# Designing an antibody against chromosomal protein MC1

A loop tryptophan, surrounded by residues of both antibody chains, is the landmark of this site on chromosomal protein MC1. The site also includes a helical surface and neighbouring strands. Every structure and effect described here is computed, and none is measured.

Target: MSEKKYFVLMENGKDTSTVYHNKQPRQAALKAANKGHKDIRLRERGTDKVHVFTGQRNQVPKPASAPAWLKGDTVWKANVSKVGIERL

Starting antibody Fv: VH: QVQLVQSGAEVRKPGASVTVSCKTSGYILNNSHMVWVRQAPGQGLEWMGVINLQNGYTYFAQKFKGRVTLTRDTSTSTVFMELSSLRSDDTAIYYCARIDIEFYDDGDITIKAFWGQGTLVTVSS VL: DIVMTQSPLSLPVTPGEAASISCRSSQSVLSSGGIDYLDWYLQKPGQSPQLLIYLASKRYTGVPHRFSGSGSGTEFTLKISRVEAEDVGVYYCMQKLHGMTFGQGTKVEIK

Modelled complex:
Amino acid sequence: MSEKKYFVLMENGKDTSTVYHNKQPRQAALKAANKGHKDIRLRERGTDKVHVFTGQRNQVPKPASAPAWLKGDTVWKANVSKVGIERL
Amino acid sequence: QVQLVQSGAEVRKPGASVTVSCKTSGYILNNSHMVWVRQAPGQGLEWMGVINLQNGYTYFAQKFKGRVTLTRDTSTSTVFMELSSLRSDDTAIYYCARIDIEFYDDGDITIKAFWGQGTLVTVSS
Amino acid sequence: DIVMTQSPLSLPVTPGEAASISCRSSQSVLSSGGIDYLDWYLQKPGQSPQLLIYLASKRYTGVPHRFSGSGSGTEFTLKISRVEAEDVGVYYCMQKLHGMTFGQGTKVEIK
């Protein structure tokens, strides 16, 4: 199992106070997308490496694992697409 | 950031009905729900039912079917819990709780829970 | 319907000692997707309930690491590795697969 890393969410070229603690940058990007971020830039803390994603939320069919009280046909699900890596 | 604010304490006589409101803030998705739980004096927590904040679907505990009604007003982000045919053993603190289930493309699921302050309903003659 | 049974119902502890609370369900709360819909709540005196552990073992935001949850299916355990004075209150397990059902509660207090 890979060790978790810290990813700092960036806005307007600067670090924000939001930090994700995940094994992979895509996991952190998914959390940012779930908060509504569409242009996602995540700097590995202690480095100049910035992971860039696009993010969105979509309505998808409700999973079979959902509990009985979660009525309805769809749920919102966060997803991301990798854009690349940038160096500061 | 999400806050739940419930209406104030109520006093009723047996046979009456009561409505408790719960206003929520924050973004609402189709996987956002309002749960109602009560607690009689000195007793444990008792689930009453749940309403989906976006589509209005409900699911009730069997004990309360026929007596509890859950409705929502999407324009004010407010849920209303009505309990009818009140009896003295309905005296309790009534809580609303917002439960958000968050789904991620990697298969992860997280739960967020926010509780109202509680509303005392007293049923006495 | 589904019954949630906690043990013990009263748990006096000395500060700094470990505590363990068990929760048994009359039906499995493990979903077909392999997720246990079992939460743990703490209700401190005079307060609304607060979520501690969700989906059997996931620690809620801001909950100290001394709290841990384990188990699957019908048997679940909440552990507090080193009880502090602020941990007093009533602990509830709650299943949320088949509607929602709370256990009876376990009152934790300093002896």

Numbering runs sequentially along each chain. Antibody residues are labelled heavy-chain or light-chain; unlabelled ones, like that tryptophan, Trp69, belong to the target. The parent sequence is the best design so far, and it changes only where stated.

## Trial 1

What does light-chain Y37W + K96A do?

Result: Predicted binding is essentially unchanged. Tryptophan preserves the tyrosine's contact with Pro67 and hydrogen bond to the Ser65 backbone. Alanine gives up packing against Trp69, but the hydrogen bond there survives because it uses the antibody's backbone.

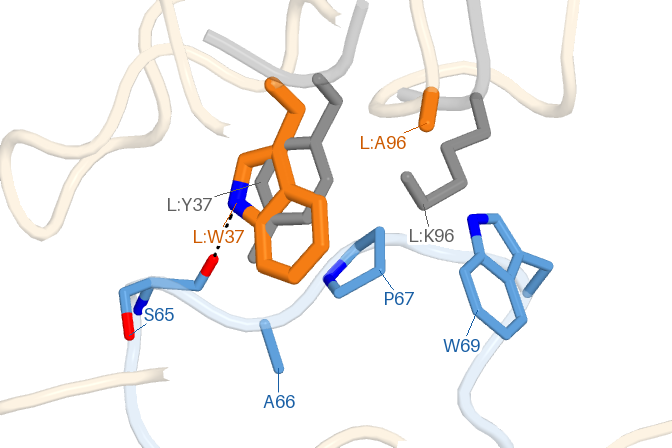
Light-chain Y37W + K96A near Ser65, Pro67 and Trp69, with old side chains gray, new ones orange and target residues blue. Only one of the repeated predictions is pictured each time, with dashes for its possible hydrogen bonds; the description keeps to bonds found in a majority of the models.

## Trial 2

How does heavy-chain F103V + D105V fare?

Result: Predicted affinity is much lower, and no reliable complex emerges. The original phenylalanine lies against Pro63, Leu70, Val75 and Lys77, while the aspartate forms a salt bridge with Arg26. Small, neutral valines probably fill neither role.

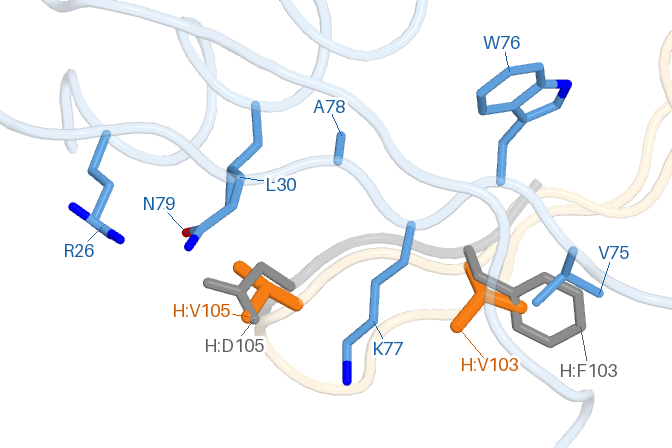
Heavy-chain F103V + D105V near Arg26, Val75 and Ala78.

## Trial 3

What follows from heavy-chain E102D + F103H + Y104W?

Result: The predicted effect is strongly negative, leaving the antibody's placement uncertain. This stretch of CDR-H3 normally hydrogen-bonds to Asn34 and covers Leu30, Leu70 and Val75. A more polar histidine or bulkier tryptophan may fit these surfaces poorly.

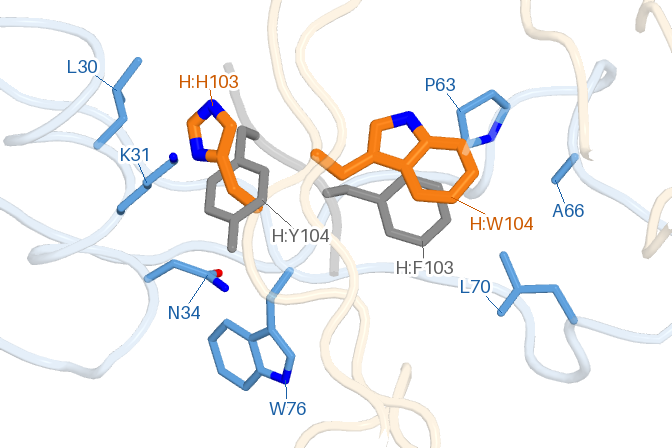
Heavy-chain F103H + Y104W near Leu30, Asn34 and Leu70.

## Trial 4

What happens with heavy-chain Y59K + D105W + light-chain G33H?

Result: Predicted binding is greatly reduced, with no dependable pose. The replacements remove a ring touching Ala68, Trp69 and Lys71, as well as the charge paired with Arg26. Either loss could matter; the glycine only grazes Ser65.

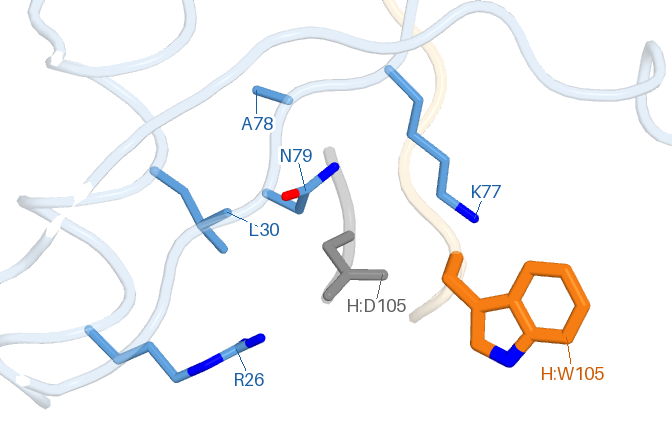
Heavy-chain D105W overlaid on the parent's pose, near Arg26 and Asn79.

## Trial 5

What is the effect of heavy-chain L29I + D106T + light-chain Y37I?

Result: Predicted affinity decreases sharply, and the new contacts are uncertain. In the parent sequence, leucine meets Arg57 and Trp76, aspartate meets Leu30, and tyrosine meets Ser65 and Pro67. All three replacements branch close to the backbone, which might strain the loops.

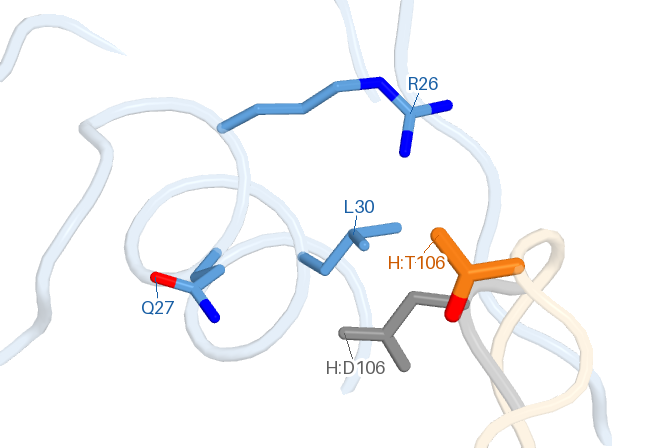
Heavy-chain D106T beside Arg26, Gln27 and Leu30.

## Trial 6

Does heavy-chain D106F + light-chain G99L change anything?

Result: Predicted affinity is lower. Leucine gains packing against Trp69, but phenylalanine loses the aspartate's contact with Leu30. Heavy-chain Val50 also leaves Trp69, and heavy-chain Glu102 loses its hydrogen bond to Asn34, so the losses apparently outweigh the gains.

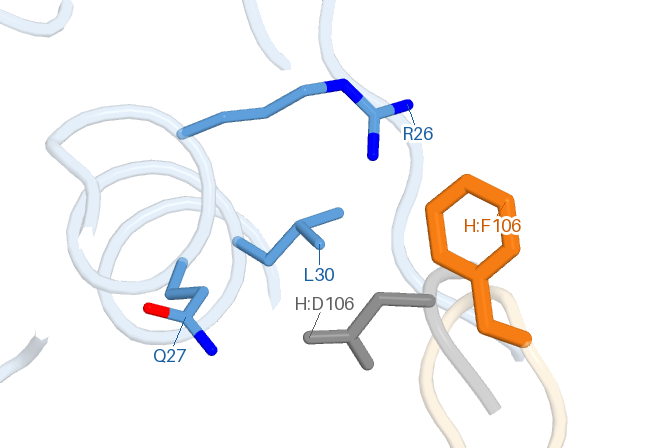
Heavy-chain D106F beside Arg26, Gln27 and Leu30.

## Trial 7

What comes of heavy-chain N55S + light-chain S31G?

Result: The predicted effect is negative. Serine gives up faint contacts with Lys71 and Gly72, and glycine hardly reaches Ser65, although light-chain Ser32 steps in there. Farther away, heavy-chain Phe103 loses Pro63 and Leu70, possibly the costlier change.

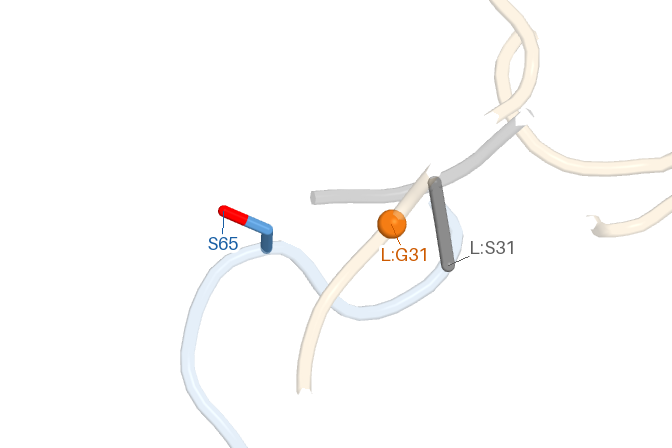
Light-chain S31G next to Ser65.

## Trial 8

How does the design respond to heavy-chain L29T + N30G + K112S?

Result: The combination is predicted to be tolerated, with little net change. The asparagine's hydrogen bonds to Thr74 and Trp76 disappear, while heavy-chain Asn31 and Gln54 pick up Trp76. Removing a positive charge near Lys35 may also compensate.

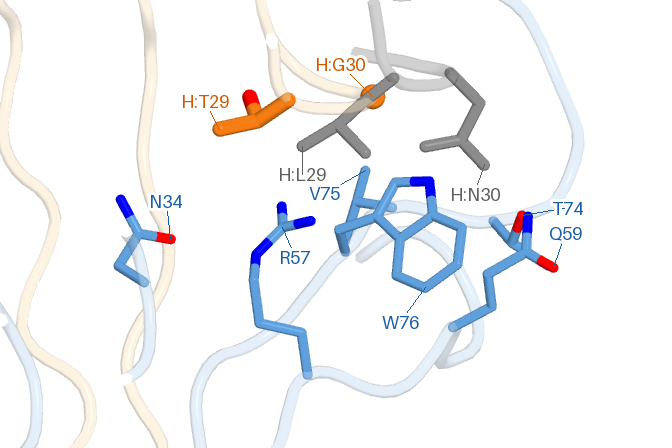
Heavy-chain L29T + N30G near Arg57, Thr74 and Trp76.

## Trial 9

What does heavy-chain I101F + light-chain Y37R + K96Y do?

Result: The set is predicted to be severely damaging, and no clear binding geometry is found. The original residues touch Leu70, Pro67 and Trp69, respectively. Two new rings might crowd this target loop, and arginine may suit its proline poorly.

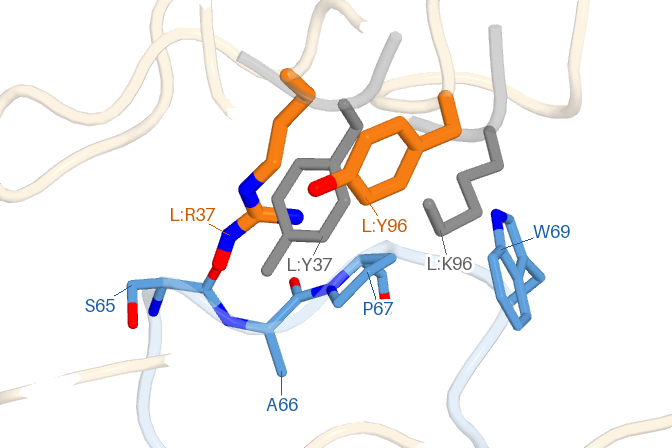
Light-chain Y37R + K96Y near Pro67 and Trp69.

## Trial 10

How does heavy-chain T58E + Y104R + light-chain Y37K fare?

Result: Predicted affinity is far lower, without a trustworthy pose. The threonine only brushes Lys71, whereas the tyrosines cover the target's helix and Pro67. Exchanging their rings for positive charges probably sacrifices packing and may bring repulsion from Lys31.

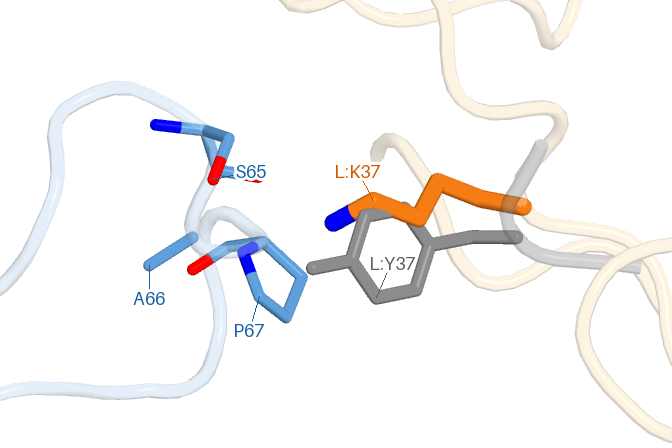
Light-chain Y37K overlaid on the parent's pose, near Ser65 and Pro67.

## Trial 11

What happens with heavy-chain Y57M + light-chain G99I?

Result: Predicted binding is reduced. Methionine retains the tyrosine's contacts with Lys71 and Gly72, and isoleucine, like glycine, scarcely reaches Trp69. The contacts do not explain the decline.

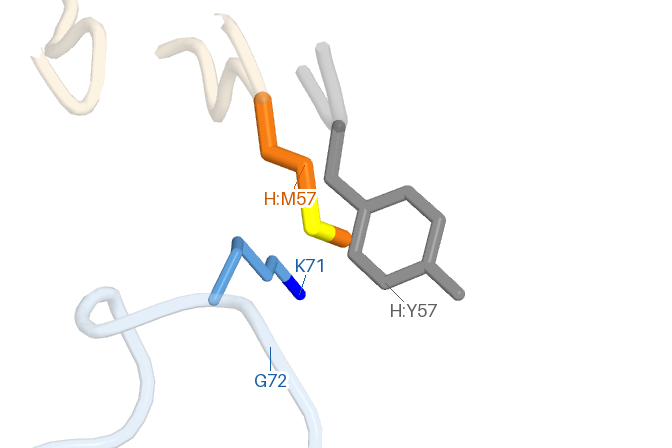
Heavy-chain Y57M beside Lys71 and Gly72.

## Trial 12

What follows from heavy-chain N30Y + Y104I?

Result: Predicted affinity decreases steeply, and the complex cannot be modelled reliably. The asparagine hydrogen-bonds to Thr74 and Trp76, but trial 8 suggests those bonds are replaceable. Added bulk there, or losing the tyrosine against Leu30, Lys31 and Asn34, seems a likelier cause.

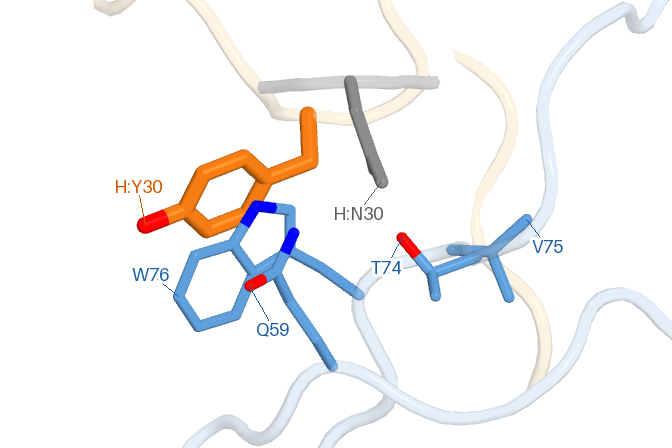
Heavy-chain N30Y overlaid on the parent's pose, near Thr74 and Trp76.

## Trial 13

What is the effect of light-chain Y37F + K96I?

Result: Predicted binding is improved, and this becomes the parent sequence. Phenylalanine stays against Pro67 but lacks the hydroxyl to bond with Ser65. Isoleucine keeps both packing and the backbone hydrogen bond at Trp69, plausibly giving that ring a better, uncharged neighbour. Meanwhile, heavy-chain Glu102 trades its Asn34 hydrogen bond for a salt bridge with Arg57. Neither replacement can be credited alone.

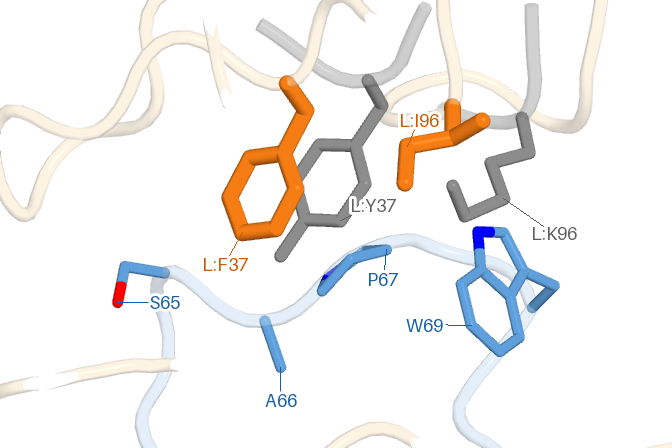
Light-chain Y37F + K96I near Ser65, Pro67 and Trp69.

## Trial 14

What comes of heavy-chain E102D + light-chain G33D + F37Y?

Result: Predicted affinity increases, and all three replacements are carried forward. The shorter heavy-chain acid hydrogen-bonds to Asn34 instead of pairing with Arg57. Light-chain Asp33 adds a hydrogen bond to Ser65, and the restored tyrosine keeps Pro67 covered. The two new bonds may together explain the gain.

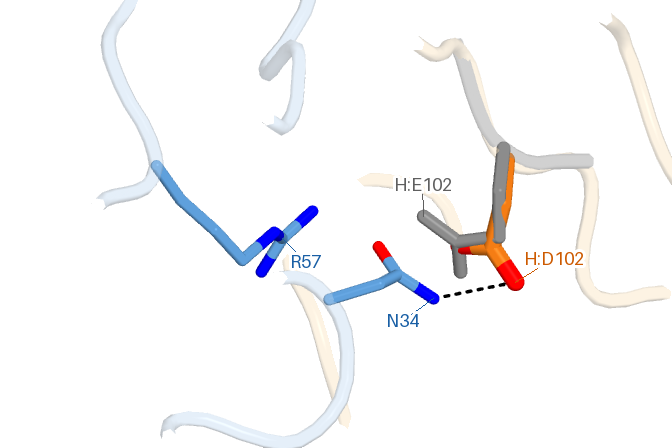
Heavy-chain E102D with Asn34 and Arg57.

## Trial 15

Does heavy-chain N30L + light-chain Y37E change anything?

Result: The predicted effect is strongly negative. Leucine touches Trp76 as the asparagine does, but glutamate merely skims Ser65, Ala66 and Pro67. Losing the ring against that proline is a plausible cause, though it is not tested separately.

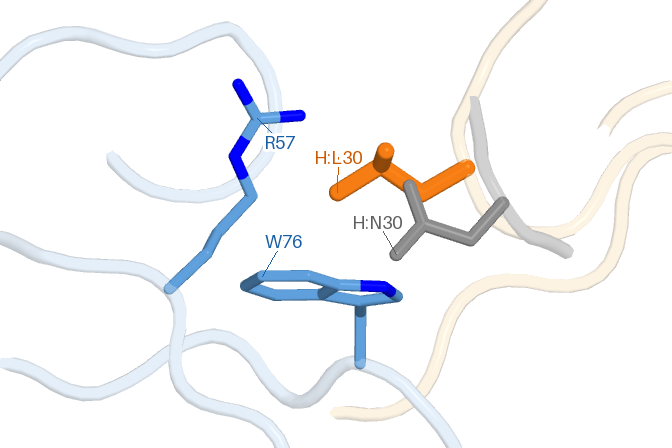
Heavy-chain N30L near Arg57 and Trp76.

## Trial 16

What does heavy-chain Y104K + D105K + light-chain I96L do?

Result: Predicted binding is greatly reduced, with no convincing arrangement of the partners. One lysine removes the ring on the target's helix; the other reverses the charge facing Arg26, probably turning attraction into repulsion. The milder replacement beside Trp69 cannot be judged separately.

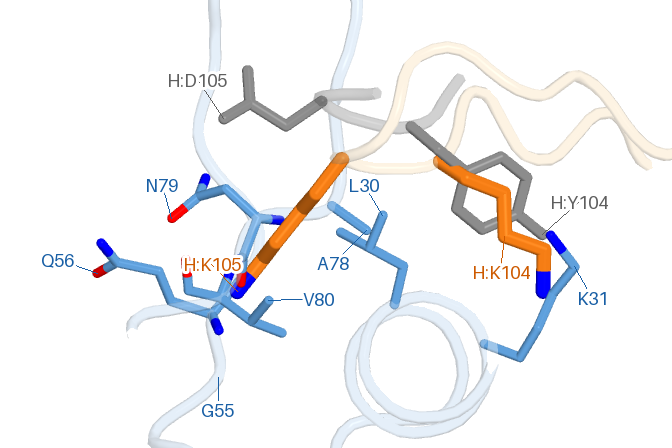
Heavy-chain Y104K + D105K overlaid on the parent's pose, near Leu30, Lys31 and Ala78.

## Trial 17

How does heavy-chain H33F + Y57L fare?

Result: The pair is predicted to be advantageous and joins the parent sequence. Phenylalanine reaches both Trp69 and Leu70, where the parent's histidine meets only Trp69, so a nonpolar ring may suit this patch. Leucine keeps the Lys71 contact but not Gly72. Heavy-chain Leu29 and Asn30 also gain hydrogen bonds to Arg57 and Asn34, respectively.

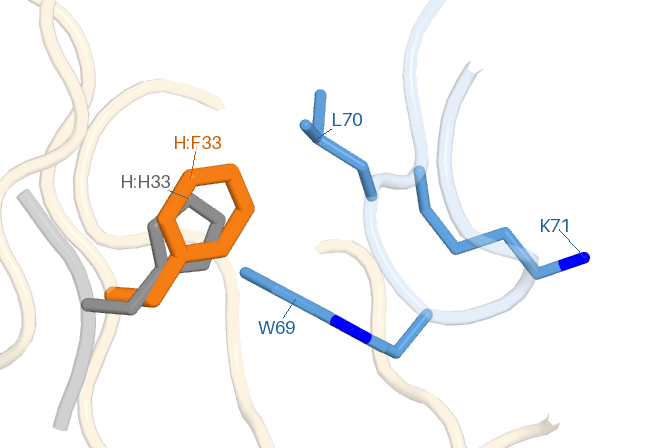
Heavy-chain H33F beside Trp69, Leu70 and Lys71.

## Trial 18

What happens with heavy-chain N30Y + F33I?

Result: Predicted affinity is lower. Tyrosine rests against Arg57 but loses the asparagine's hydrogen bonds to Asn34 and Arg57. Isoleucine keeps Trp69 but misses Leu70, as heavy-chain Ile101 and Phe103 now do too. Both sets of losses probably contribute.

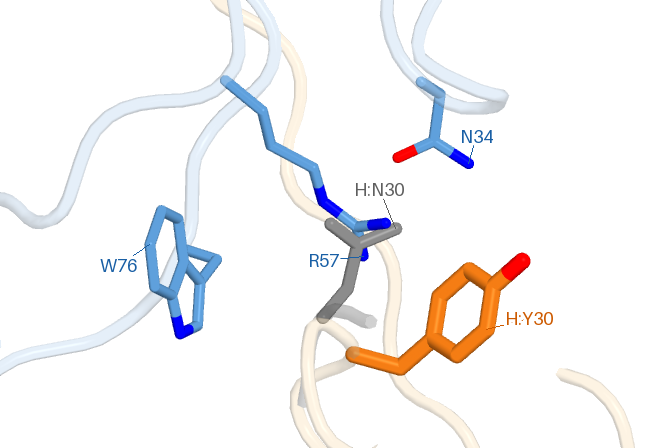
Heavy-chain N30Y near Asn34, Arg57 and Trp76.

## Which design comes out best?

The design from trial 17 has far higher predicted affinity than the start, and a confidently modelled interface. It carries heavy-chain H33F + Y57L + E102D and light-chain G33D + K96I.

Final sequence: VH: QVQLVQSGAEVRKPGASVTVSCKTSGYILNNSFMVWVRQAPGQGLEWMGVINLQNGLTYFAQKFKGRVTLTRDTSTSTVFMELSSLRSDDTAIYYCARIDIDFYDDGDITIKAFWGQGTLVTVSS VL: DIVMTQSPLSLPVTPGEAASISCRSSQSVLSSDGIDYLDWYLQKPGQSPQLLIYLASKRYTGVPHRFSGSGSGTEFTLKISRVEAEDVGVYYCMQILHGMTFGQGTKVEIK

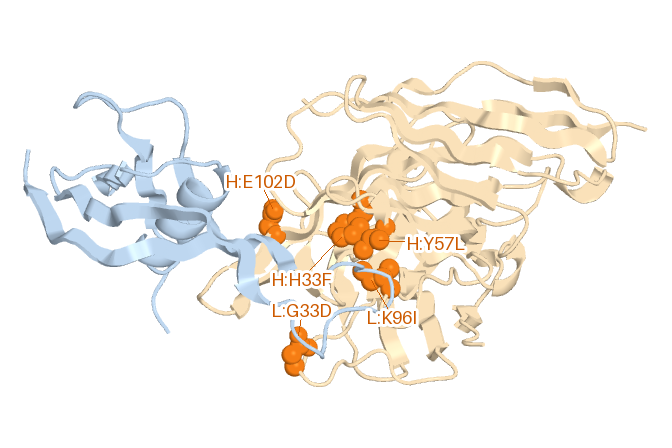
The final complex, with target pale blue, antibody pale orange and side chains differing from the start as orange spheres.

## What does this target want from a binder?

Because the replacements come in groups, preferences at single positions are inferences. Around Trp69 and Leu70, the predictions favor nonpolar side chains: heavy-chain Phe33, Ile101 and Phe103, and light-chain Ile96. Against Pro67, they favor an aromatic ring at light-chain position 37, whether tyrosine, phenylalanine or tryptophan.

Along the helix and strand, they favor the ring of heavy-chain Tyr104 and the acid of heavy-chain Asp105, which pairs with Arg26 and, like heavy-chain Phe103, bonds backbone to backbone with Ala78. Short hydrogen-bonding side chains appear to suit heavy-chain positions 30 and 102, facing Asn34, and light-chain position 33, facing Ser65.

The predictions argue against disturbing heavy-chain positions 103 to 105, including with positive charges, and against a nonaromatic residue at light-chain position 37. More tentatively, they disfavor bulky side chains at heavy-chain position 30 and light-chain position 99.